The starting design is a 71-residue minibinder directed at a DUF5615 domain-containing protein from Runella. All structures and binding effects described here are computed with a model, and none is measured.

Target: MKFLLDENLPSYYSEVFCIDKNHEGFHVSDYGLTNTPDDVIRVFAQANGFTIVTFDLDFSRLAALNNEAKPSVLTFRTSKMSKTFLKSFVENHLSELLPYLETGATVTVDDRKIRIKQLPF

Starting design: QNVPLTADQKLLARVYRALFSEDAEERIQEIIDNASEEGREAIEAFLEMSKEDKADWILENMEYVEIELNQ

Predicted starting complex, target first:
């Protein structure tokens, strides 16, 4: 699965998703999409088969406004965001999320819970 | 833990999905015609909401799967 990190995350965090042959991590800067409206990033992610990874709720809101299955969105609303945290999350939880992300979902992670909402609504 | 939808949540979710169909007006009218009086009032209030407020409502009110975060 391909993951696209938005500009609110450090670009080098994308390597966390490169844990086996089945996953690749990218940052919006890899495609010249810094300072780009979120809806343009959404359309790009949809056309290129990306799951969006973000630290804000804007892409989940866009998923609801457009009500399409793709792109899937993984939103972190944790009190802290570090590369170590993200690596642990991927190791402990990504495999269980893949079936939902593959079919279409908006996923929100807070400090205690992961909440999965299937797309389209 | 799955949180089940209420009757109103199920009804409004059907309306929201219908809004994105090519025959949206016809599908919404069918939902209204088959709804209880309380259901019709809920649909009318929902349809009067802005597009943004509808999207926020869906995000807050749709069924979800919940998993414990192990960190």
């Amino acid at each position: 699965m391909k993951f696209l990190l938005d500009e609110n995350l450090p670009s080098y965090y994308s390597e966390v998703f490169c844990i086996d042959k089945n996953h690749e991590g990218f940052h919006v800067s890899d495609y010249g999409l810094t300072n780009t409206p979120d809806d343009v990033i959404r359309v790009f992610a949809q056309a290129n088969g990306f799951t969006i990874v973000t630290f804000d709720l804007d892409f989940s809101r866009l998923a609801a406004l457009n009500n399409e299955a793709k792109p899937s969105v993984l939103t972190f609303r944790t009190s802290k965001m570090s590369k170590t945290f993200l690596k642990s999350f991927v190791e402990n939880h990504l495999s269980e999320l893949l079936p939902y992300l593959e079919t279409g979902a908006t996923v929100t992670v807070d400090d205690r819970k992961i909440r999965i909402k299937q797309l389209p609504f | 833990q799955n949180v089940p939808l209420t009757a109103d949540q199920k009804l409004l979710a059907r309306v929201y999905r219908a809004l994105f169909s090519e025959d949206a007006e016809e599908r919404i009218q069918e939902i209204i015609d088959n709804a209880s009086e309380e259901g019709r009032e809920a649909i009318e209030a929902f349809l009067e909401m802005s597009k943004e407020d509808k999207a926020d409502w869906i995000l807050e009110n749709m069924e979800y799967v919940e998993i414990e975060l192990n960190q």

The binder grips with both helices and a strand. From helix 1, Tyr16, Arg17 and Phe20 reach the target's Ala64 to Asn67 and its terminal Phe121. Helix 4 lies against the target helix bearing Arg61, Ala64 and Leu65. Binder residues 65 to 69 then run alongside target residues 112 to 116, paired through backbone hydrogen bonds.

Each mutant is built on the working design, the best one so far, and compared with it. Substitutions always refer to the binder.

## Mutant 1: positions 55 and 67

The substitutions are Ala55→Gln and Ile67→Gly. Ala55 sits in helix 4 against target Ala64 and Leu65, while Ile67, in the strand, touches target Glu96 and Ile114 and pairs with the latter's backbone.

Predicted affinity falls sharply, and both are discarded. The model finds no reliable placement for the binder. Glutamine may crowd a tight spot, and glycine removes a hydrophobic side chain while loosening the strand; either could be responsible.

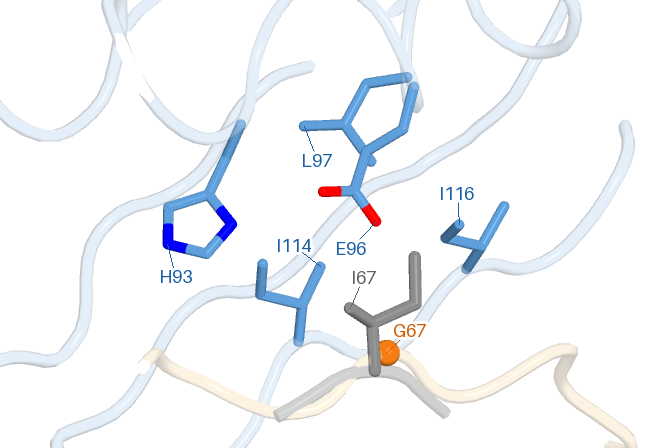
Ile67→Gly near target Glu96, Ile114 and Ile116, with the old side chain gray, the new one orange and target residues blue. Dashes in these pictures mark polar contacts in a single prediction; the text goes by what most predictions agree on, which may be fewer bonds.

## Mutant 2: position 66

Glu66→Lys reverses the charge of a strand residue that forms salt bridges with target Lys113 and Arg115.

The modelled interface deteriorates, so Glu66 stays. Lysine still touches Lys113, but the bridges vanish, and binder Leu69 loses target Phe85, Phe89 and Val109. A positive charge probably sits poorly beside this basic strand.

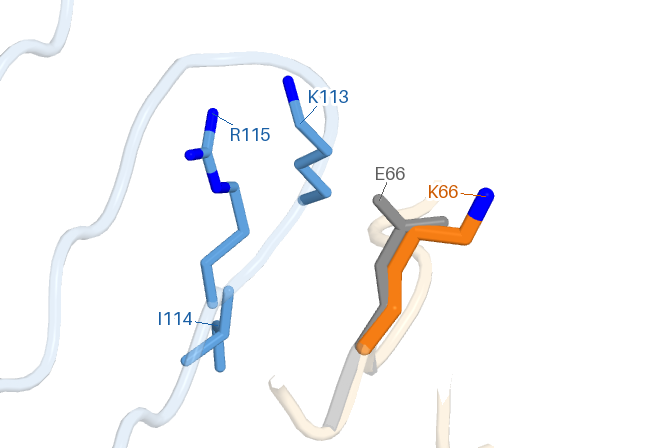
Glu66→Lys beside target Lys113, Ile114 and Arg115.

## Mutant 3: positions 17, 63 and 70

This mutant combines Arg17→Ala, Glu63→Gly and Asn70→Leu. Arg17 rests on target Phe121, the loop residue Glu63 grazes target Ile116 and Lys117, and Asn70 hydrogen-bonds through its backbone to target His93.

Predicted affinity falls, and none is kept. Ala17 hardly reaches Phe121, Gly63 only brushes Lys117, and Leu70 has no lasting contact. The losses at Phe121 and His93 are both plausible causes.

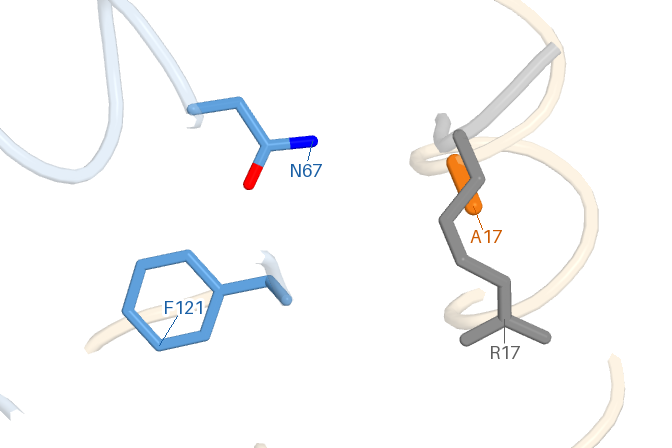
Arg17→Ala near target Asn67 and Phe121.

## Mutant 4: positions 17 and 52

Arg17→His again alters the residue lying on target Phe121. Glu52→Asp shortens a helix 4 side chain that only skims target Leu65.

The modelled interface deteriorates, and the starting design stands. His17 hydrogen-bonds to the Phe121 backbone, Asp52 bridges to target Arg61, and binder Tyr64 bonds to target Arg115. However, the packing on Phe121 from position 17 goes, as do Glu66's bridge to target Lys113 and some of Leu69's contacts. The new polar bonds apparently do not compensate.

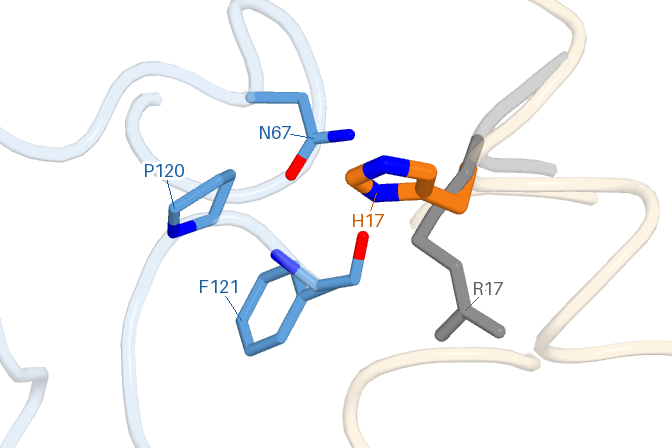
Arg17→His near target Asn67, Pro120 and Phe121.

## Mutant 5: positions 58, 64 and 65

Here the substitutions are Ile58→Met, Tyr64→Glu and Val65→Lys. Ile58 in helix 4 touches target Phe121, and Tyr64, just before the strand, lies on target Arg115 and Lys117. Val65 contacts target Tyr100 and Ile116, pairing with the Ile116 backbone.

Predicted affinity rises, and all three enter the working design. Each keeps its predecessor's contacts, and Glu64 adds a salt bridge to Lys117. Binder Tyr16 now reaches Phe121, although Glu66 loses its bridge to Arg115 and Leu69 leaves target Phe85 and Phe89. An acid suits this basic patch, but the credit cannot be assigned to one substitution.

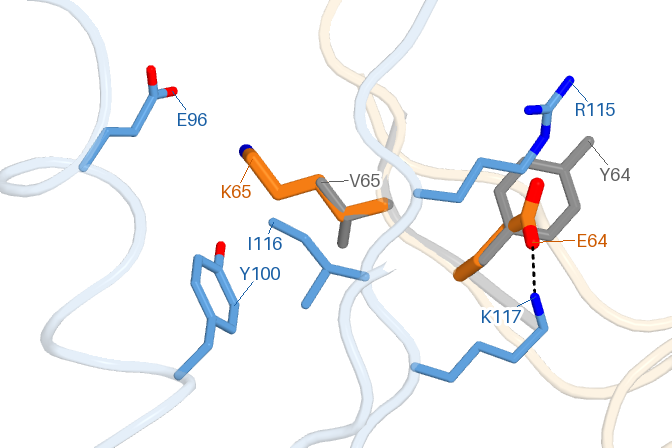
Val65→Lys and Tyr64→Glu with target Tyr100, Arg115, Ile116 and Lys117.

## Mutant 6: position 51

Lys51→Tyr replaces a helix 4 residue that leans on target Leu65.

The modelled interface deteriorates, and tyrosine is dropped. The ring makes only glancing contact with Leu65, while binder Glu63 gains a salt bridge to target Arg115. The bulky ring may fit poorly here, though the contacts do not settle the cause.

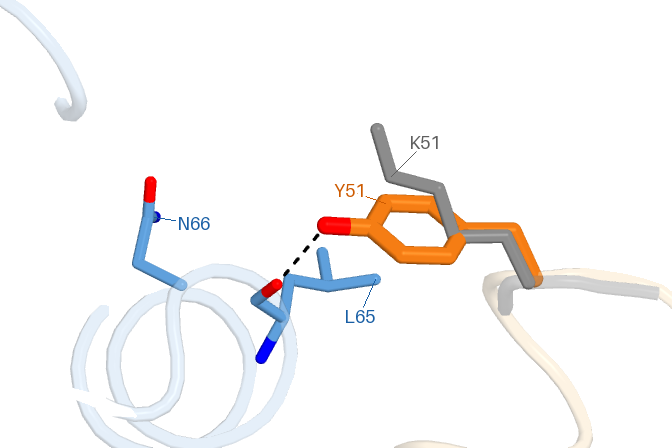
Lys51→Tyr beside target Leu65 and Asn66.

## Mutant 7: positions 51 and 62

Lys51→Pro changes the same neighbour of target Leu65. Met62→Ala trims the loop residue after helix 4, which touches target Phe121.

The modelled interface improves, and both are carried forward. Pro51 scarcely meets Leu65, whereas Ala62 keeps Phe121, settles against target Lys117 and hydrogen-bonds to it through the backbone. A small side chain may let the loop approach more closely, although proline could also contribute.

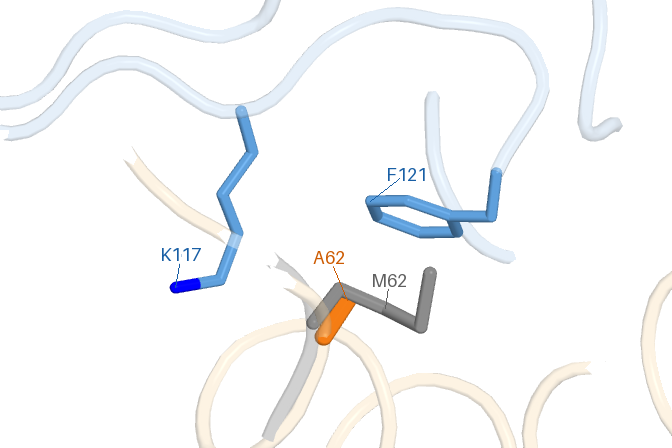
Met62→Ala with target Lys117 and Phe121.

## Mutant 8: positions 60 and 69

Glu60→Gln neutralises a helix 4 residue that brushes target Lys117. Leu69→Phe enlarges one just past the strand that touches target His93 and residues 112 to 114, pairing with the Arg112 backbone.

Predicted affinity is essentially unchanged, and neither is adopted. Gln60 makes no stable contact. Phe69 keeps the pairing and reaches target Phe85, Phe89 and Val109, but binder Ala62 loses its hydrogen bond and Lys65 its packing on target Ile116. Gains and losses may cancel.

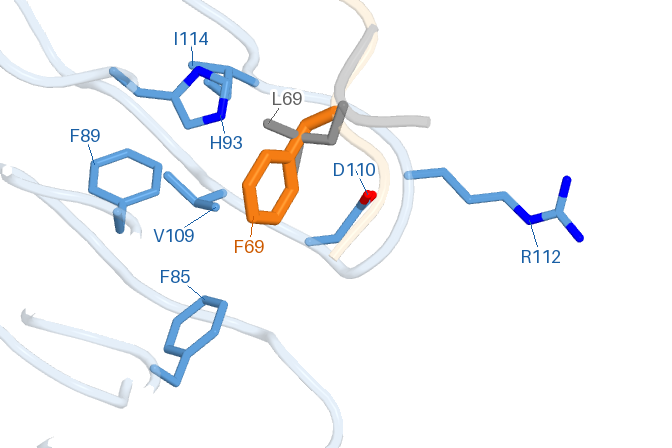
Leu69→Phe among target Phe85, Phe89, His93, Val109 and Ile114.

## Mutant 9: positions 20 and 62

The pair is Phe20→Met and Ala62→Val. Phe20 in helix 1 rests on target Asn67, and Ala62 fits against target Lys117 and Phe121.

Predicted affinity falls steeply, so the working design stands. Met20 still touches Asn67, but Val62 loses the backbone hydrogen bond and most contact with both partners. Binder Glu64 shifts too, giving up its Lys117 bridge and pairing with the target Ile116 backbone. Branched valine probably displaces the loop, though a cost from losing the ring at 20 cannot be excluded.

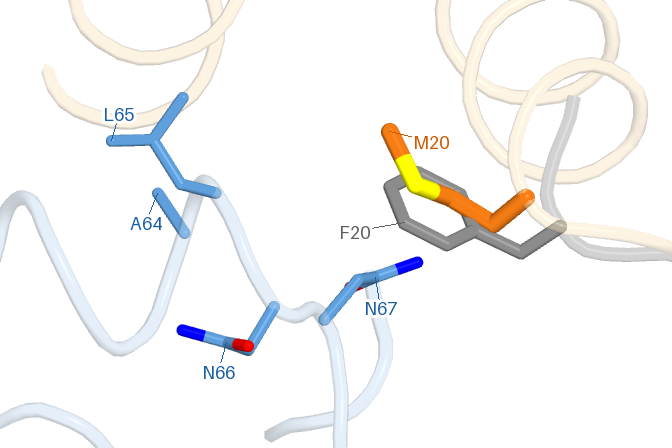
Phe20→Met beside target Ala64, Leu65, Asn66 and Asn67.

## Mutant 10: position 56

Asp56→Leu replaces the helix 4 acid that forms a salt bridge with target Arg61.

The modelled interface holds about level, and Asp56 remains. Leucine has no consistent target contact, so the bridge seems to contribute little, as is common when water competes for both charges.

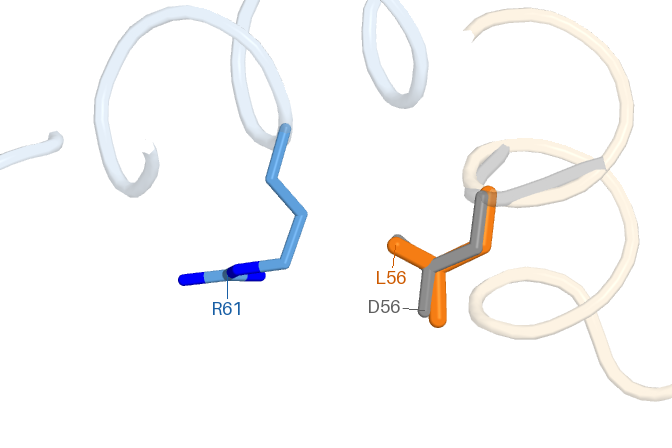
Asp56→Leu near target Arg61.

## Mutant 11: positions 20, 52 and 68

This mutant carries Phe20→His, Glu52→Leu and Glu68→Asp. Phe20 touches target Asn67, Glu52 skims target Leu65, and Glu68 in the strand grazes target Arg112 and Lys113.

Predicted affinity barely moves, and none is retained. His20 keeps Asn67 and hydrogen-bonds to the Leu65 backbone, Leu52 lies against target Arg61, and Asp68 stays marginal. The added contacts are either worth little or offset within the set.

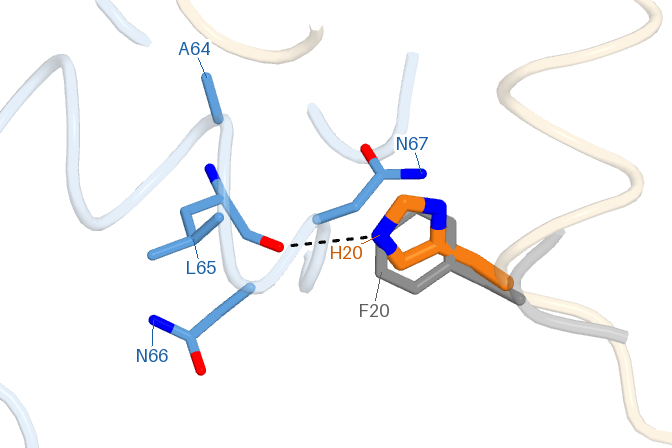
Phe20→His beside target Ala64, Leu65, Asn66 and Asn67.

## Mutant 12: position 52

Glu52→Met acts alone on the helix 4 residue that has only a faint contact with target Leu65.

Predicted affinity rises, and Met52 joins the working design. It packs against target Arg61, while binder Lys65 loses its packing on target Ile116. Flexible methionine may fit well along the hydrocarbon part of the arginine. Aspartate and leucine also reached Arg61 without a net gain, but their companion substitutions blur the comparison.

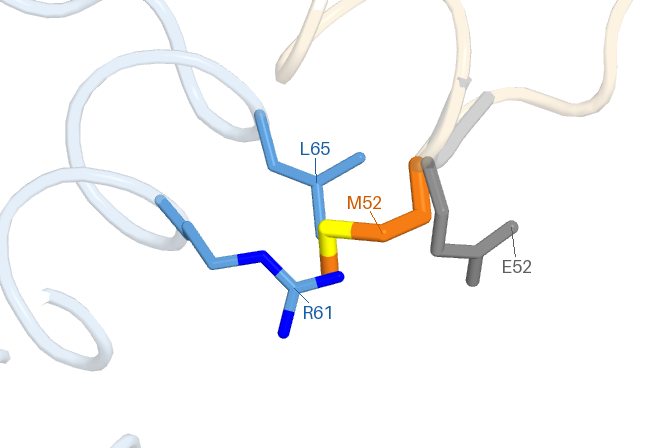
Glu52→Met with target Arg61 and Leu65.

## Mutant 13: positions 31 and 63

Ile31→Val and Glu63→Asp each remove one carbon. Ile31 in helix 2 has no regular target contact, and Glu63 just brushes target Ile116 and Lys117.

The modelled interface deteriorates, and both are rejected. Neither position changes its contacts, and others are even gained, including a bridge from binder Glu64 to target Arg115. The contacts do not explain this result.

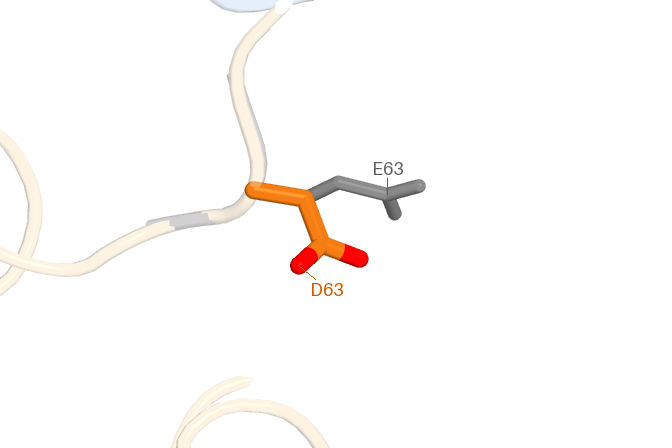
Glu63→Asp, with no target residue near enough to be drawn.

## Mutant 14: positions 41 and 65

Glu41→Ala changes a helix 3 residue with no lasting target contact. Lys65→Val restores the original residue where lysine now touches and hydrogen-bonds to target Tyr100, besides pairing with the target Ile116 backbone.

Predicted affinity stays about the same, and neither is taken up. Val65 loses Tyr100 but keeps the pairing. This suggests that the lysine side chain is dispensable, and that mutant 5 owed more to its other substitutions.

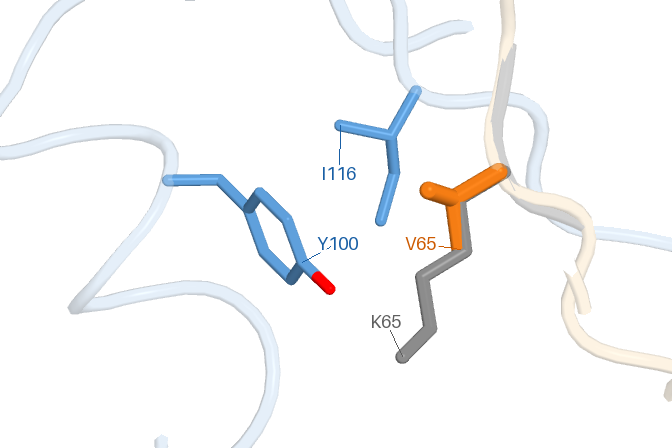
Lys65→Val with target Tyr100 and Ile116.

## Mutant 15: position 3

Val3→Ile enlarges a residue in the N-terminal loop that makes no sustained contact with the target.

The modelled interface is much as before, and Val3 stays. Isoleucine finds no partner either, which probably explains the indifference.

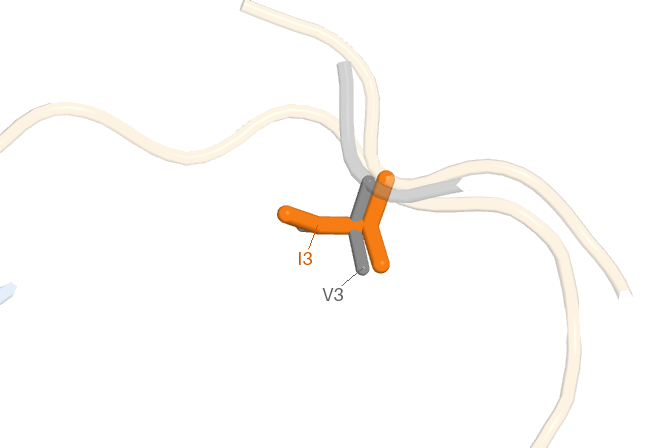
Val3→Ile, with no target residue within drawing range.

## Mutant 16: positions 56, 66 and 69

The substitutions are Asp56→Glu, Glu66→Ser and Leu69→Ile. Asp56 bridges to target Arg61 and Glu66 to target Lys113. Leu69 touches target His93 and residues 112 to 114, with a backbone bond to Arg112.

Predicted affinity holds steady, and the set is not kept. Glu56 retains its bridge and adds packing, Ser66 loses its bridge, and Ile69 leaves His93 but preserves the backbone bond. Compared with mutant 2, this hints that a positive charge at 66 costs more than a missing negative one.

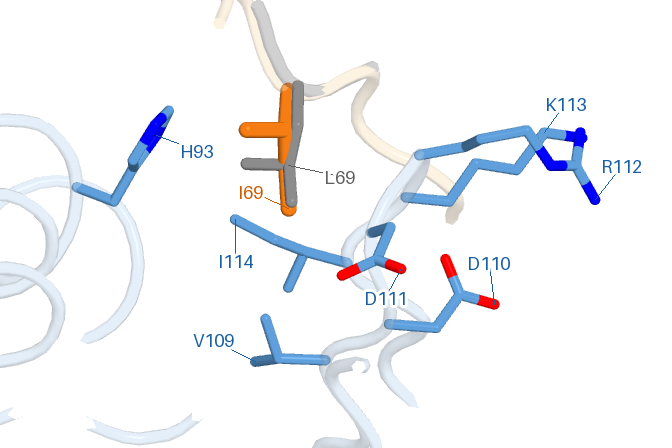
Leu69→Ile near target His93, Arg112, Lys113 and Ile114.

## Mutant 17: positions 65 and 69

Lys65→Val is now joined by Leu69→Pro. Lys65 contacts target Tyr100 and Leu69 target His93 and residues 112 to 114; their backbones pair with target Ile116 and Arg112, respectively.

The modelled interface deteriorates, and both are set aside. Val65 again loses Tyr100 and keeps its pairing, while Pro69 loses His93 and the backbone bond to Arg112. Since Val65 was tolerated earlier, proline is the likelier cause: it has no amide hydrogen to donate, unlike leucine, phenylalanine and isoleucine.

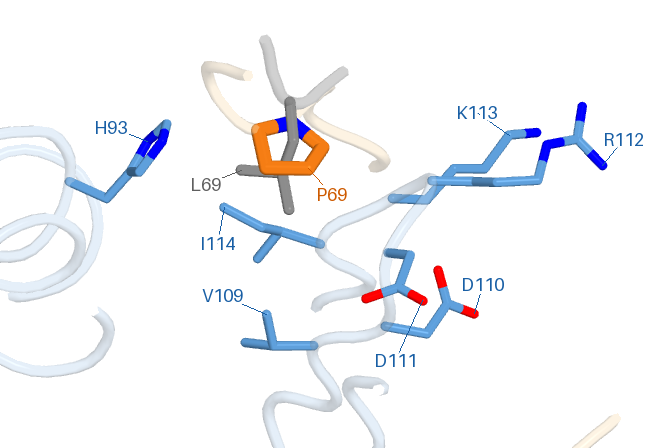
Leu69→Pro near target His93, Arg112, Lys113 and Ile114.

## Mutant 18: positions 20 and 64

Phe20→Tyr adds a hydroxyl to the ring now touching target Asn66 and Asn67. Glu64→Met removes the acid that lies on target Arg115 and Lys117 and bridges to the latter.

There is little change in predicted affinity, so neither is carried forward. Tyr20 hydrogen-bonds to the target Leu65 backbone. Met64 keeps its packing without the bridge, while binder Glu66 regains a bridge to Arg115. These exchanges may balance out.

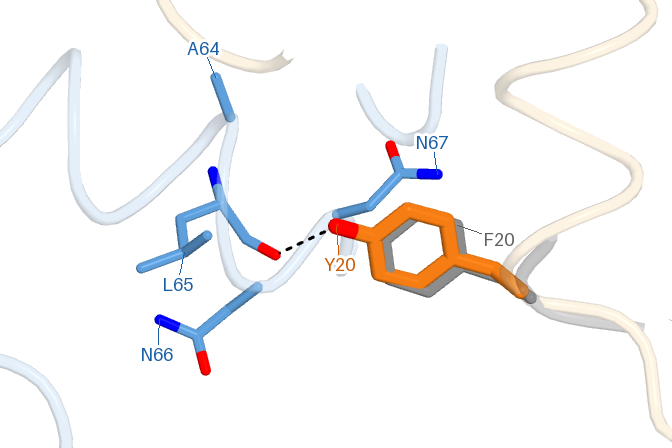
Phe20→Tyr beside target Ala64, Leu65, Asn66 and Asn67.

## Mutant 19: positions 59 and 61

Leu59→Phe and Asn61→Asp both lie in helix 4. Leu59 nestles against target Ser60, Arg61 and Ala64, and its backbone hydrogen-bonds to target Lys117, which Asn61 only grazes.

Predicted affinity falls heavily, and both are discarded. The model can no longer place the binder with confidence. Phenylalanine may be too large for the space leucine fills, although Asp61 could share the blame.

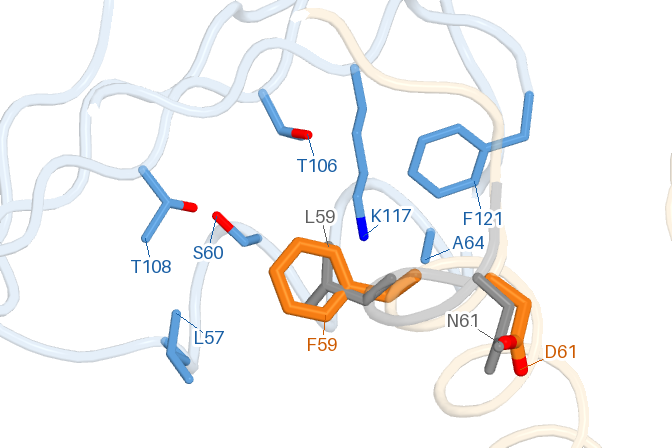
Leu59→Phe and Asn61→Asp with target Ser60, Ala64, Thr106, Lys117 and Phe121.

## The resulting design

The best design overall is mutant 12, carrying Lys51→Pro, Glu52→Met, Ile58→Met, Met62→Ala, Tyr64→Glu and Val65→Lys. Its predicted affinity is far above that of the start, and its interface is modelled with confidence.

Final design: QNVPLTADQKLLARVYRALFSEDAEERIQEIIDNASEEGREAIEAFLEMSPMDKADWMLENAEEKEIELNQ

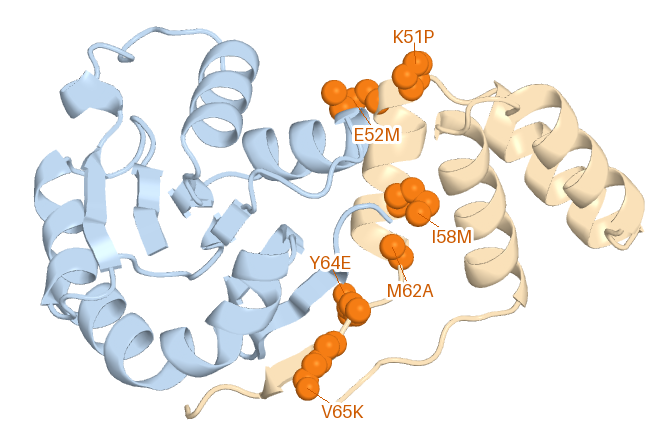
The whole final complex, with the target pale blue, the binder pale orange and side chains that differ from the start as orange spheres.

## What this target wants

Against the target helix, the predictions favor compact nonpolar residues, Ala55 and Leu59, with methionine at 52 alongside target Arg61. Enlarging 55 or 59 looks risky, though neither was tested alone. Around target Phe121, they favor keeping Tyr16, Arg17 and Met58, with alanine at 62 close to target Lys117. At binder position 20, phenylalanine, histidine and tyrosine all appear acceptable.

Along the target strand, they favor unbroken backbone pairing from binder positions 65, 67 and 69, with isoleucine at 67 and a hydrophobic residue at 69. Acids at 64 and 66 suit the target's Lys113, Arg115 and Lys117, but individual salt bridges, including that of binder Asp56, seem replaceable.

The clearest things to avoid are lysine at 66 and tyrosine at 51, each unfavorable alone in the model. Valine at 62, glycine at 67 and proline at 69 are also suspect, on the weaker evidence of combined substitutions.